# Tuning a minibinder against BrxF

BrxF is a P-loop-containing protein of the BREX-3 phage defense system. The target here comes from Sphingomonadales, and its sequence may represent one domain of the protein.

Target sequence: MLERLQQLAEDAATLKSKLILVVAYTAGGKTEILSRLAESEGMPLINVGTQLSSKLLPIPSLQRSSEVMPLLRELIDETGSQKCVIFDNIEILFEEDLRIAPVDVLKKLAHARPIVAAWPGRFQDGRLTYARTGHREHCEVPIDGAVVFELN

Starting minibinder, 85 residues: MSEEEKEKEAKKIIIRLIEDFRRAYENGEYTQSMFWKILLYALQFLIKSGLEDPIERILKKLDGKDKTFESFEEILDEILEIINR

A model of the two together, with the target as the first chain:
Amino acid sequence: MLERLQQLAEDAATLKSKLILVVAYTAGGKTEILSRLAESEGMPLINVGTQLSSKLLPIPSLQRSSEVMPLLRELIDETGSQKCVIFDNIEILFEEDLRIAPVDVLKKLAHARPIVAAWPGRFQDGRLTYARTGHREHCEVPIDGAVVFELN
Amino acid sequence: MSEEEKEKEAKKIIIRLIEDFRRAYENGEYTQSMFWKILLYALQFLIKSGLEDPIERILKKLDGKDKTFESFEEILDEILEIINR
């Protein structure tokens, strides 16, 4: 599995789609393989949950939506690396009060720098989903502009 | 509203949010993003209450944890202990 992900990450820099979404159906597997990818390839790994939270804390709640993209760019720049960036723990992006479209944000960020991100939901019938149908945080998006890597 | 009354209300809101978090898990409605919402609110309360010293430690501890409901519940319980001192 790791070798396949390594090759996909290398290819992403030369493809139209520079966003790779890692999907797993068992607990803990995404963080493990992303940590190994980071170590083996020297790619910076960003824990989006904790690091974005830290940057959002001083920002008033009503202003946070517009600051997510600049703050994520800042986190990427702070790595000091020109390599593909690994995002783990991105579920903060789905938080309803942020009022953002997580996949659109990730695609825009990937435009400047290839990104491998842990997808917190499922990939079914050609669509990425998060939360169950009927949940107020539910989203369902097509994969246009992203590559899905299923870990099982 | 006095500062003391604002603090008391914020504590009640945090407690309610944690109860809702637990109830969502029991009912199959849990999402990890609920944790991040509660975390931001609770950490902001710590800042406003002059209790910000442990925030960096809490965030670092969270970096090292499995992304399970139980791990997140443990973090929230730790914050409640700080708030209630």
């Amino acid at each position: 599995m790791l070798e396949r992900l390594q090759q996909l990450a290398e290819d992403a820099a030369t493809l139209k789609s520079k966003l790779i979404l890692v999907v797993a159906y068992t607990a803990g597997g995404k963080t493990e393989i992303l940590s190994r990818l980071a170590e083996s390839e020297g790619m910076p790994l960003i824990n989006v949950g904790t690091q974005l939270s830290s940057k959002l804390l001083p920002i008033p709640s009503l202003q946070r939506s517009s600051e997510v993209m600049p703050l994520l760019r800042e986190l990427i720049d702070e790595t000091g690396s020109q390599k593909c960036v690994i995002f783990d723990n991105i579920e903060i992006l789905f938080e309803e009060d942020l009022r953002i479209a997580p996949v659109d944000v990730l695609k825009k960020l990937a435009h400047a720098r290839p990104i491998v991100a842990a997808w917190p939901g499922r990939f079914q019938d050609g669509r990425l989903t998060y939360a169950r149908t009927g949940h107020r945080e539910h989203c369902e998006v097509p994969i246009d502009g992203a590559v899905v890597f299923e870990l099982n | 509203m006095s500062e003391e009354e604002k603090e008391k209300e914020a504590k009640k809101i945090i407690i309610r949010l944690i109860e809702d978090f637990r109830r969502a898990y029991e009912n199959g409605e849990y999402t990890q993003s609920m944790f991040w919402k509660i975390l931001l609110y609770a950490l902001q309360f710590l800042i406003k209450s002059g209790l910000e010293d442990p925030i960096e430690r809490i965030l670092k501890k969270l970096d090292g944890k499995d992304k399970t409901f139980e791990s997140f519940e443990e973090i929230l319980d730790e914050i409640l202990e700080i708030i209630n001192r």

The site on BrxF includes a helical stretch from Gly49 to Leu57, an acid-rich patch from Glu91 to Asp97, and a segment, largely loop, from Tyr130 to Glu137. The binder meets it with helices 2 and 3 and nearby loops.

All structures and binding effects described here are computed, not measured. Each mutant is made from and compared with the baseline, the best design so far.

## 1. What does Arg23Glu do to helix 1?

The binder's Arg23 makes no lasting contact with BrxF.

Prediction: The mutant is about as good a predicted binder as the start, which remains the baseline. Glu23 makes no lasting contact either, so the charge reversal is probably too remote to matter.

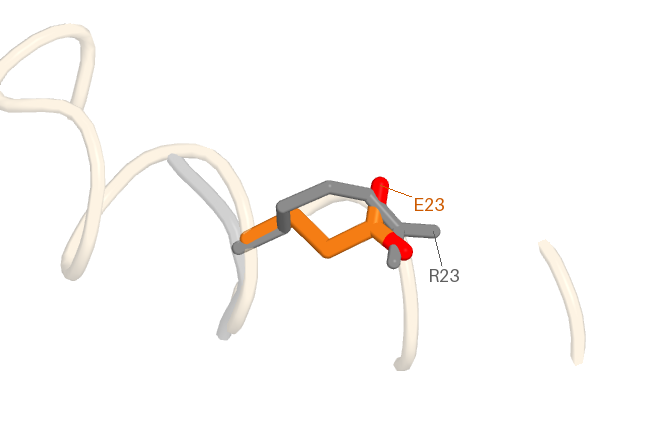
Arg23Glu has no target residue near enough to draw; close-ups show old side chains in gray, new ones in orange and target residues in blue. The close-ups each come from a single predicted structure, whose polar contacts are dashed; the text counts only contacts that most of the models share.

## 2. How do Leu39Met, Leu43Glu and Leu59Ala work together?

On binder helix 2, Leu39 grazes target Ser53 and Leu43 rests against target Leu57. Leu59, on helix 3, meets target Ser54.

Prediction: This is a far poorer predicted binder, and it cannot be placed reliably on BrxF. A charge beside Leu57 and a shortened side chain at 59 plausibly weaken nonpolar packing, though no single mutation can be blamed.

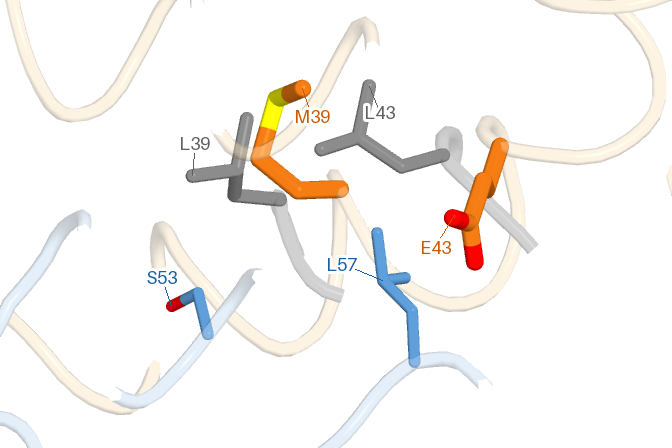
Leu43Glu and Leu39Met are laid onto the baseline pose beside target Ser53 and Leu57.

## 3. What happens with Ile47Arg?

Ile47, on binder helix 2, lies against target Leu57.

Prediction: The mutant is a better predicted binder and becomes the baseline. Arg47 keeps the Leu57 contact and also reaches target Pro58. Arginine has a long hydrocarbon stem beneath its charged tip, and that reach may let it cover more of this nonpolar patch.

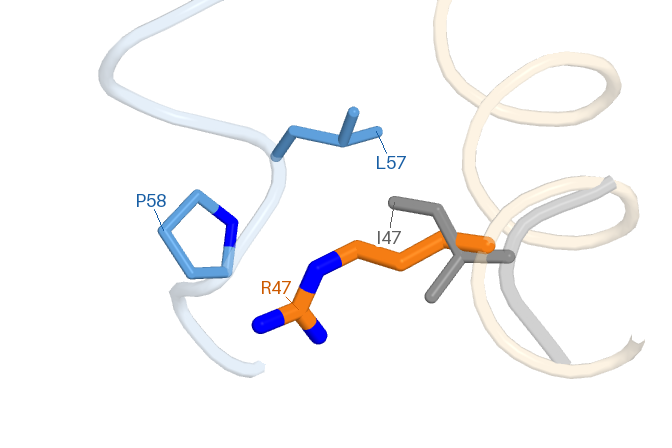
Ile47Arg appears with target Leu57 and Pro58.

## 4. How does Arg23Glu fare alongside Arg47?

In the new baseline, the binder's Arg23 still sits clear of the interface.

Prediction: Predicted binding is essentially unchanged, and the mutation is not kept. Glu23 again finds no steady partner on BrxF.

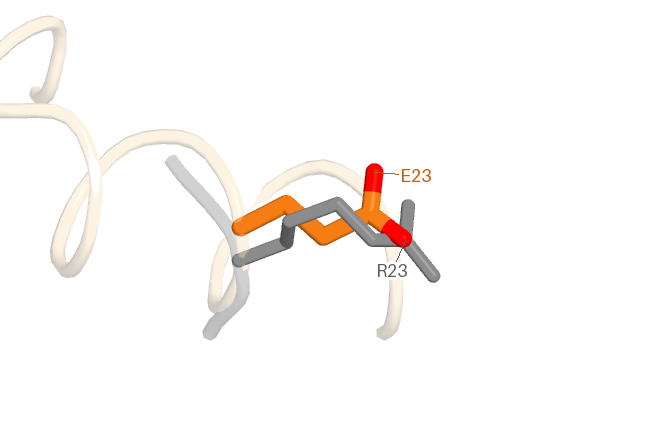
Arg23Glu is shown with no target residue close enough to draw.

## 5. What comes of Thr31Glu, Trp36Phe and Leu39Tyr?

The binder's loop residue Thr31 touches target His135 and hydrogen-bonds to Glu137. On helix 2, Trp36 spans target Gly49, Thr50, Glu91 and Ile92, while Leu39 skims target Ser53.

Prediction: The trio makes a much poorer predicted binder. Glu31 touches target Ala131 and His135 but loses the Glu137 bond, Phe36 misses target Thr50, and Tyr39 leans on Ser53. An acid near Glu137, a smaller ring at 36 or added bulk at 39 could each contribute.

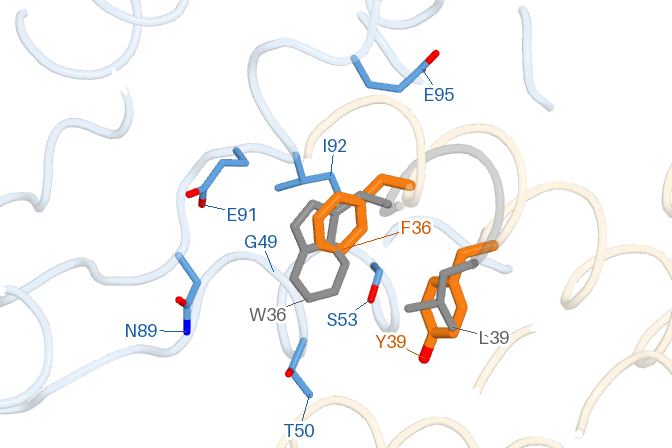
Trp36Phe and Leu39Tyr are shown with target residues including Gly49, Thr50, Ser53, Glu91 and Ile92.

## 6. What does an aromatic ring do in Leu62Phe?

Leu62, on binder helix 3, sits against target Thr50.

Prediction: The result is a far poorer predicted binder. Phe62 still meets Thr50, but the binder's Leu59 and Asp63 lose packing contacts, and its Gln32 loses a hydrogen bond to target Glu91. The larger ring may push the binder out of position.

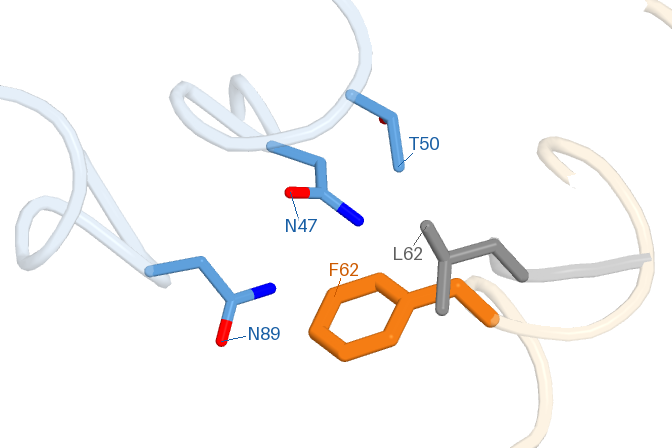
Leu62Phe appears beside target Asn47, Thr50 and Asn89.

## 7. How does a positive charge fare in Gln32Arg?

Gln32, at the start of binder helix 2, touches and hydrogen-bonds to target Glu91.

Prediction: Neither a better nor a poorer predicted binder emerges, so the baseline stays. Arg32 forms a salt bridge with Glu91 but also approaches the target's positive Lys30. Attraction and repulsion may roughly cancel.

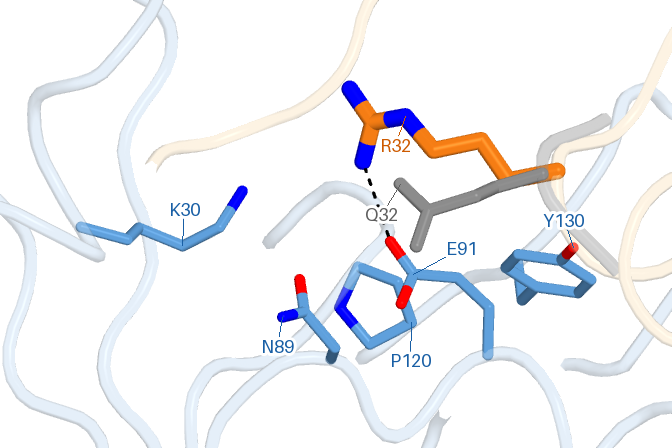
Gln32Arg is shown with target Lys30, Asn89, Glu91, Pro120 and Tyr130.

## 8. What does moving a branch do in Leu43Ile?

The binder's Leu43 makes a nonpolar contact with target Leu57.

Prediction: This mutant is a much poorer predicted binder, with no dependable bound structure. Isoleucine has the same atoms as leucine but branches nearer the backbone, which suggests that shape matters here as well as hydrophobicity.

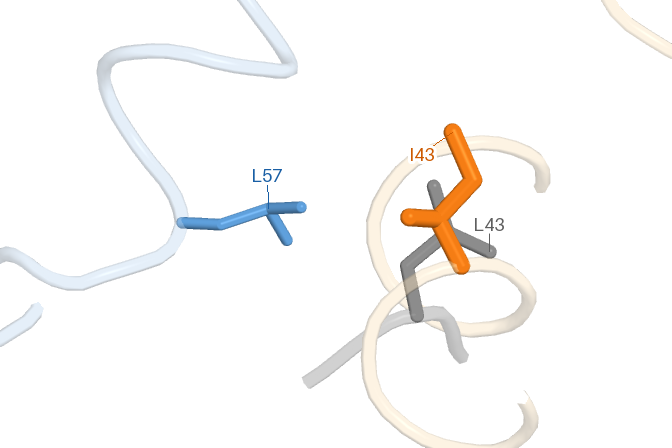
Leu43Ile appears next to target Leu57.

## 9. And the opposite swap, Ile55Leu?

Ile55, on binder helix 3, only brushes target Leu57.

Prediction: Leucine gives a far poorer predicted binder. Leu55 engages Leu57 more fully, but packing is lost between binder Leu59 and target Ser54, and between binder Asp63 and target Thr50. One closer contact may come at the expense of the overall fit.

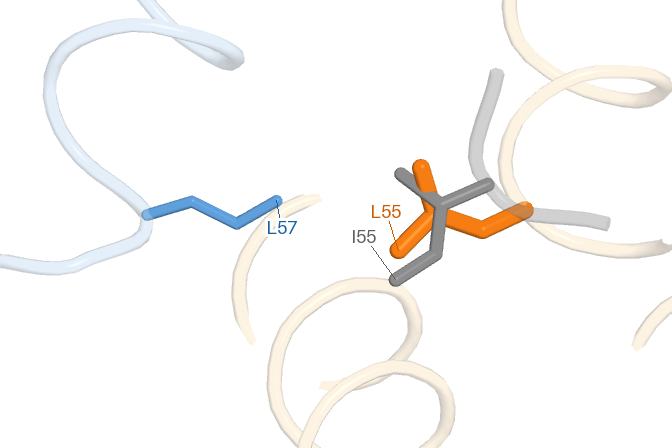
Ile55Leu is drawn with target Leu57.

## 10. What follows from Trp36Gln, Lys37Arg and Leu40Ala?

All three lie on binder helix 2. Trp36 bridges the target's Thr50 and Ile92 regions, Lys37 pairs with target Glu96 and Asp97, and Leu40 contacts target Ser53 and Leu56.

Prediction: The combination is a far poorer predicted binder, and its position on BrxF is uncertain. Removing two large nonpolar side chains is a likely cause, though their effects cannot be separated from that of Lys37Arg.

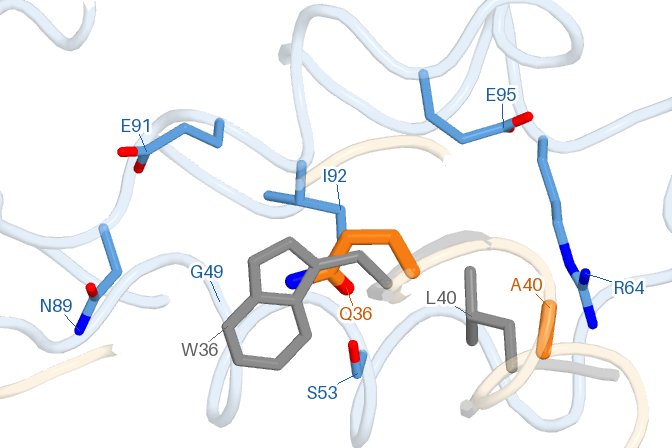
Trp36Gln and Leu40Ala are laid onto the baseline pose near target residues including Gly49, Ser53, Glu91 and Ile92.

## 11. What does Leu39Lys change?

The binder's Leu39 makes only glancing contact with target Ser53.

Prediction: Lysine yields a much poorer predicted binder that cannot be confidently placed. So slight a contact does not explain the drop. Leucine may instead support the binder's own fold.

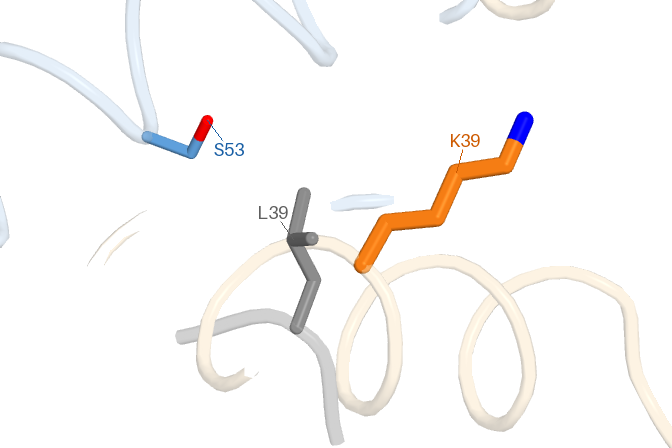
Leu39Lys appears beside target Ser53.

## 12. How does the loop respond to Thr31His?

The binder's Thr31 rests on target His135 and hydrogen-bonds to Glu137.

Prediction: The mutant is a poorer predicted binder. His31 trades those contacts for one with target Ala131, and the binder's Glu29 and Ser33 lose backbone hydrogen bonds to BrxF. Threonine's compact shape and hydroxyl probably help seat this loop.

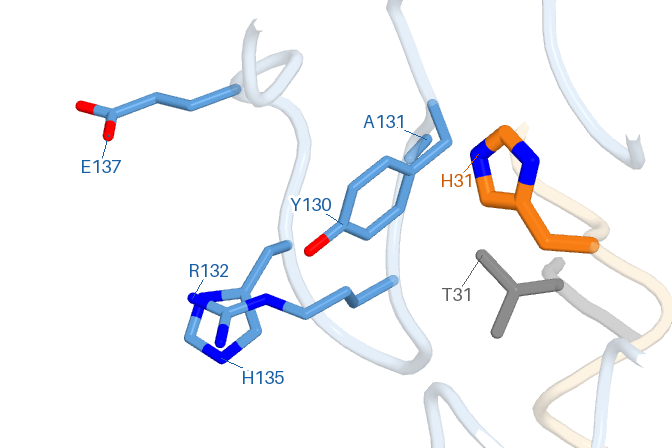
Thr31His is shown with target Tyr130, Ala131, Arg132, His135 and Glu137.

## 13. What is the effect of Lys67Val?

Lys67, in the loop after binder helix 3, lies along target Asn89.

Prediction: Valine makes for a poorer predicted binder. It hardly reaches Asn89, and although binder Asp66 now touches target Gly28, binder Asp63 lets go of target Thr50. The short, branched side chain may rearrange the loop.

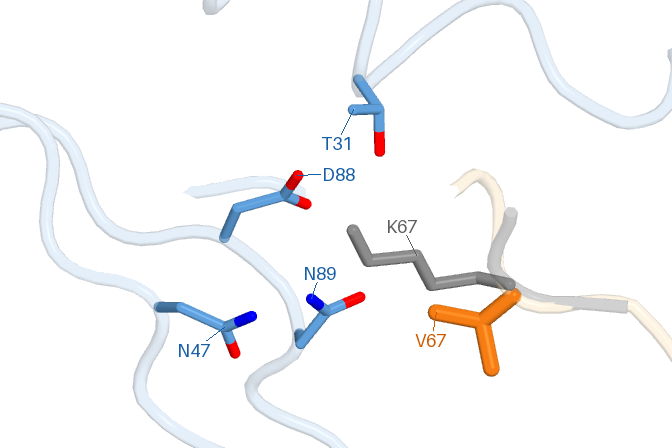
Lys67Val appears with target Thr31, Asn47, Asp88 and Asn89.

## 14. How does Lys37Tyr play out?

The binder's Lys37 touches target Glu95 and forms salt bridges with Glu96 and Asp97.

Prediction: A far poorer predicted binder results. Tyr37 still touches Glu95, but the salt bridges are gone. A neutral ring apparently cannot replace a positive charge facing this acidic patch.

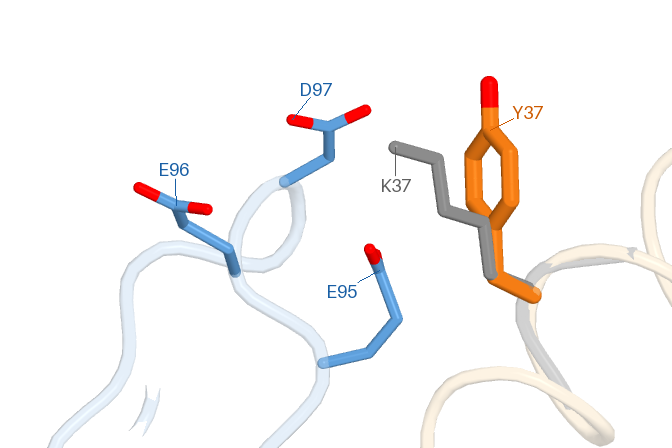
Lys37Tyr is drawn with target Glu95, Glu96 and Asp97.

## 15. What does a charged side chain do in Leu62Lys?

The binder's Leu62 presents a nonpolar surface to target Thr50.

Prediction: This is a poorer predicted binder, though the drop is smaller than with phenylalanine. Lys62 keeps the Thr50 contact, while binder Gln32 loses its bond to target Glu91 and binder Lys67 leaves target Asn89. Both replacements suggest that leucine's particular fit counts for more than simply reaching Thr50.

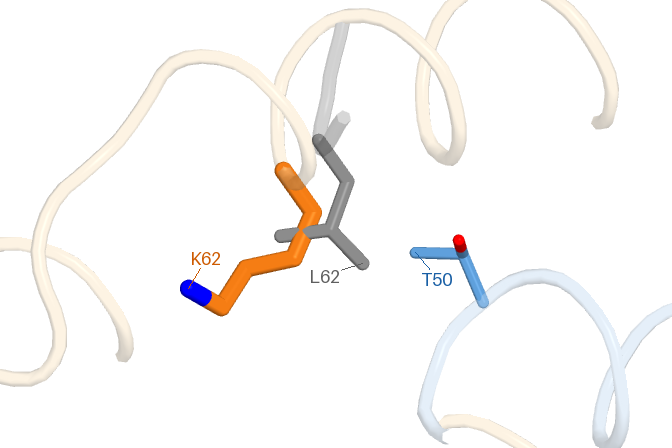
Leu62Lys appears beside target Thr50.

## 16. What do Gln32Gly, Ser33Gly and Lys67Leu do together?

Where binder helix 2 begins, Gln32 hydrogen-bonds to target Glu91, while Ser33 touches target Phe94 and bonds to Tyr130 and Glu137. The binder's Lys67 contacts target Asn89.

Prediction: The mutant is a better predicted binder, and all three mutations enter the baseline. Gly32 and Gly33 make backbone hydrogen bonds to Glu91 and Tyr130, respectively, and Leu67 just grazes Asn89. The binder's Met34 gains contact with target His135 and a backbone bond to Glu137. Removing side chains may let the backbone settle closer, but no mutation can be credited individually.

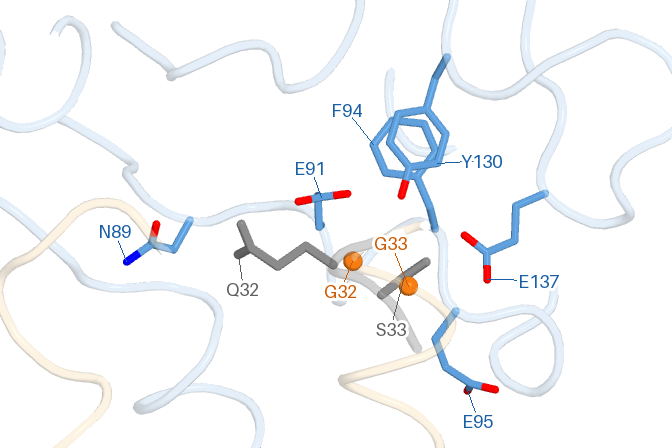
Ser33Gly and Gln32Gly are shown with target Asn89, Glu91, Phe94, Glu95, Tyr130 and Glu137.

## 17. Where does Tyr30Glu lead?

Tyr30, in the loop before binder helix 2, has no regular partner on BrxF.

Prediction: The mutant is a comparable predicted binder and is not kept. Glu30 touches target Tyr130 and Ala131, bonding backbone to backbone with the latter. However, binder Glu29 loses its salt bridge to target Arg132 and its bond to His135. The loop seems to exchange one grip for another of similar value.

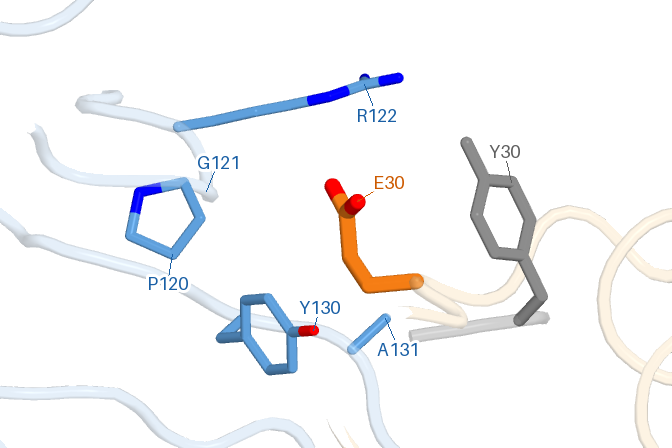
Tyr30Glu is shown with the old binder laid onto the new pose, near target Pro120, Gly121, Arg122, Tyr130 and Ala131.

## 18. What if Tyr30Glu joins Leu59Gln and Asn84Leu?

The binder's Leu59 now rests on target Thr50. Neither its Tyr30 nor Asn84, on helix 4, consistently touches BrxF.

Prediction: Together they give a poorer predicted binder. Glu30 repeats its new contacts, Gln59 hydrogen-bonds to target Ser54, and Leu84 stays off the interface. Since Tyr30Glu alone is neutral, lost packing at 59 is a plausible cause.

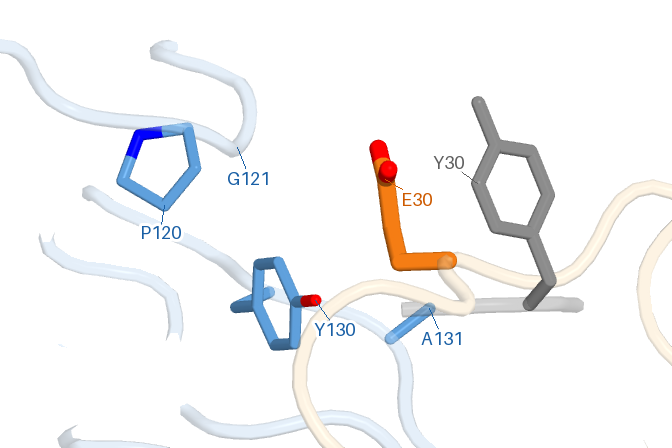
Tyr30Glu appears with the old binder laid onto the new pose, beside target Pro120, Gly121, Tyr130 and Ala131.

## 19. What does Leu59Gln do alone?

Here only the binder's Leu59, lying against target Thr50, changes.

Prediction: The single mutant is also a poorer predicted binder, so the baseline stands. Gln59 bonds to target Ser54, but both it and binder Trp36 lose contact with Thr50. An exposed hydrogen bond competes with water and probably cannot repay the lost packing. This mutation could account for the previous result.

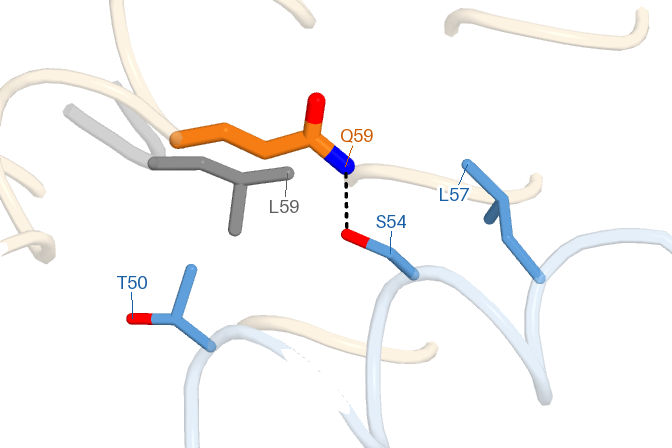
Leu59Gln is drawn with target Thr50, Ser54 and Leu57.

## The final design

Mutant 16 is the best overall. Carrying Gln32Gly, Ser33Gly, Ile47Arg and Lys67Leu, it is a far better predicted binder than the start, with a confidently modelled interface.

Final sequence: MSEEEKEKEAKKIIIRLIEDFRRAYENGEYTGGMFWKILLYALQFLRKSGLEDPIERILKKLDGKDLTFESFEEILDEILEIINR

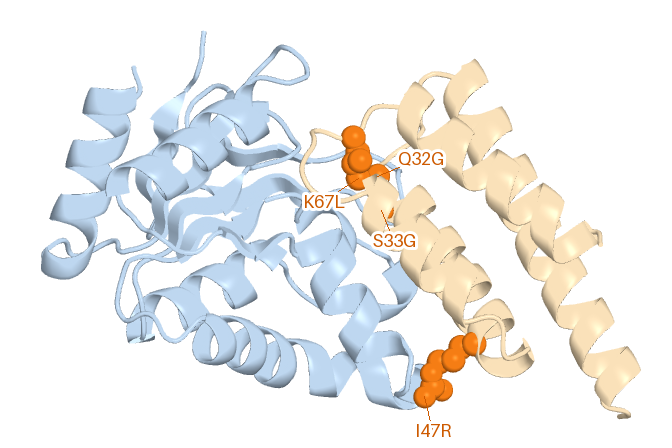
The final complex shows the target in pale blue and the binder in pale orange, with side chains that differ from the start as orange spheres.

## What BrxF wants from a binder

The predictions favor a closely fitted nonpolar face against the target's Gly49 to Leu57 stretch. That means leucine at binder positions 39, 43, 59 and 62 and isoleucine at 55, with a long arginine at 47 reaching target Pro58. The binder's Trp36 and Leu40 look central too, although they are only ever changed in combination.

Around that face, they favor a positive Lys37 opposite target Glu96 and Asp97, and a small, hydrogen-bonding Thr31 beside target Glu137. Glycines at binder positions 32 and 33, making backbone hydrogen bonds, are favored as a package with Leu67. Position 23 is indifferent to charge reversal, and position 30 tolerates glutamate.

The changes to avoid in the binder, by these predictions, are swapping the charge at 37 for a ring, enlarging 31 or 62, and putting polar or charged side chains at 39, 59 or 62. Near target Leu57, even exchanging leucine and isoleucine carries a large predicted cost.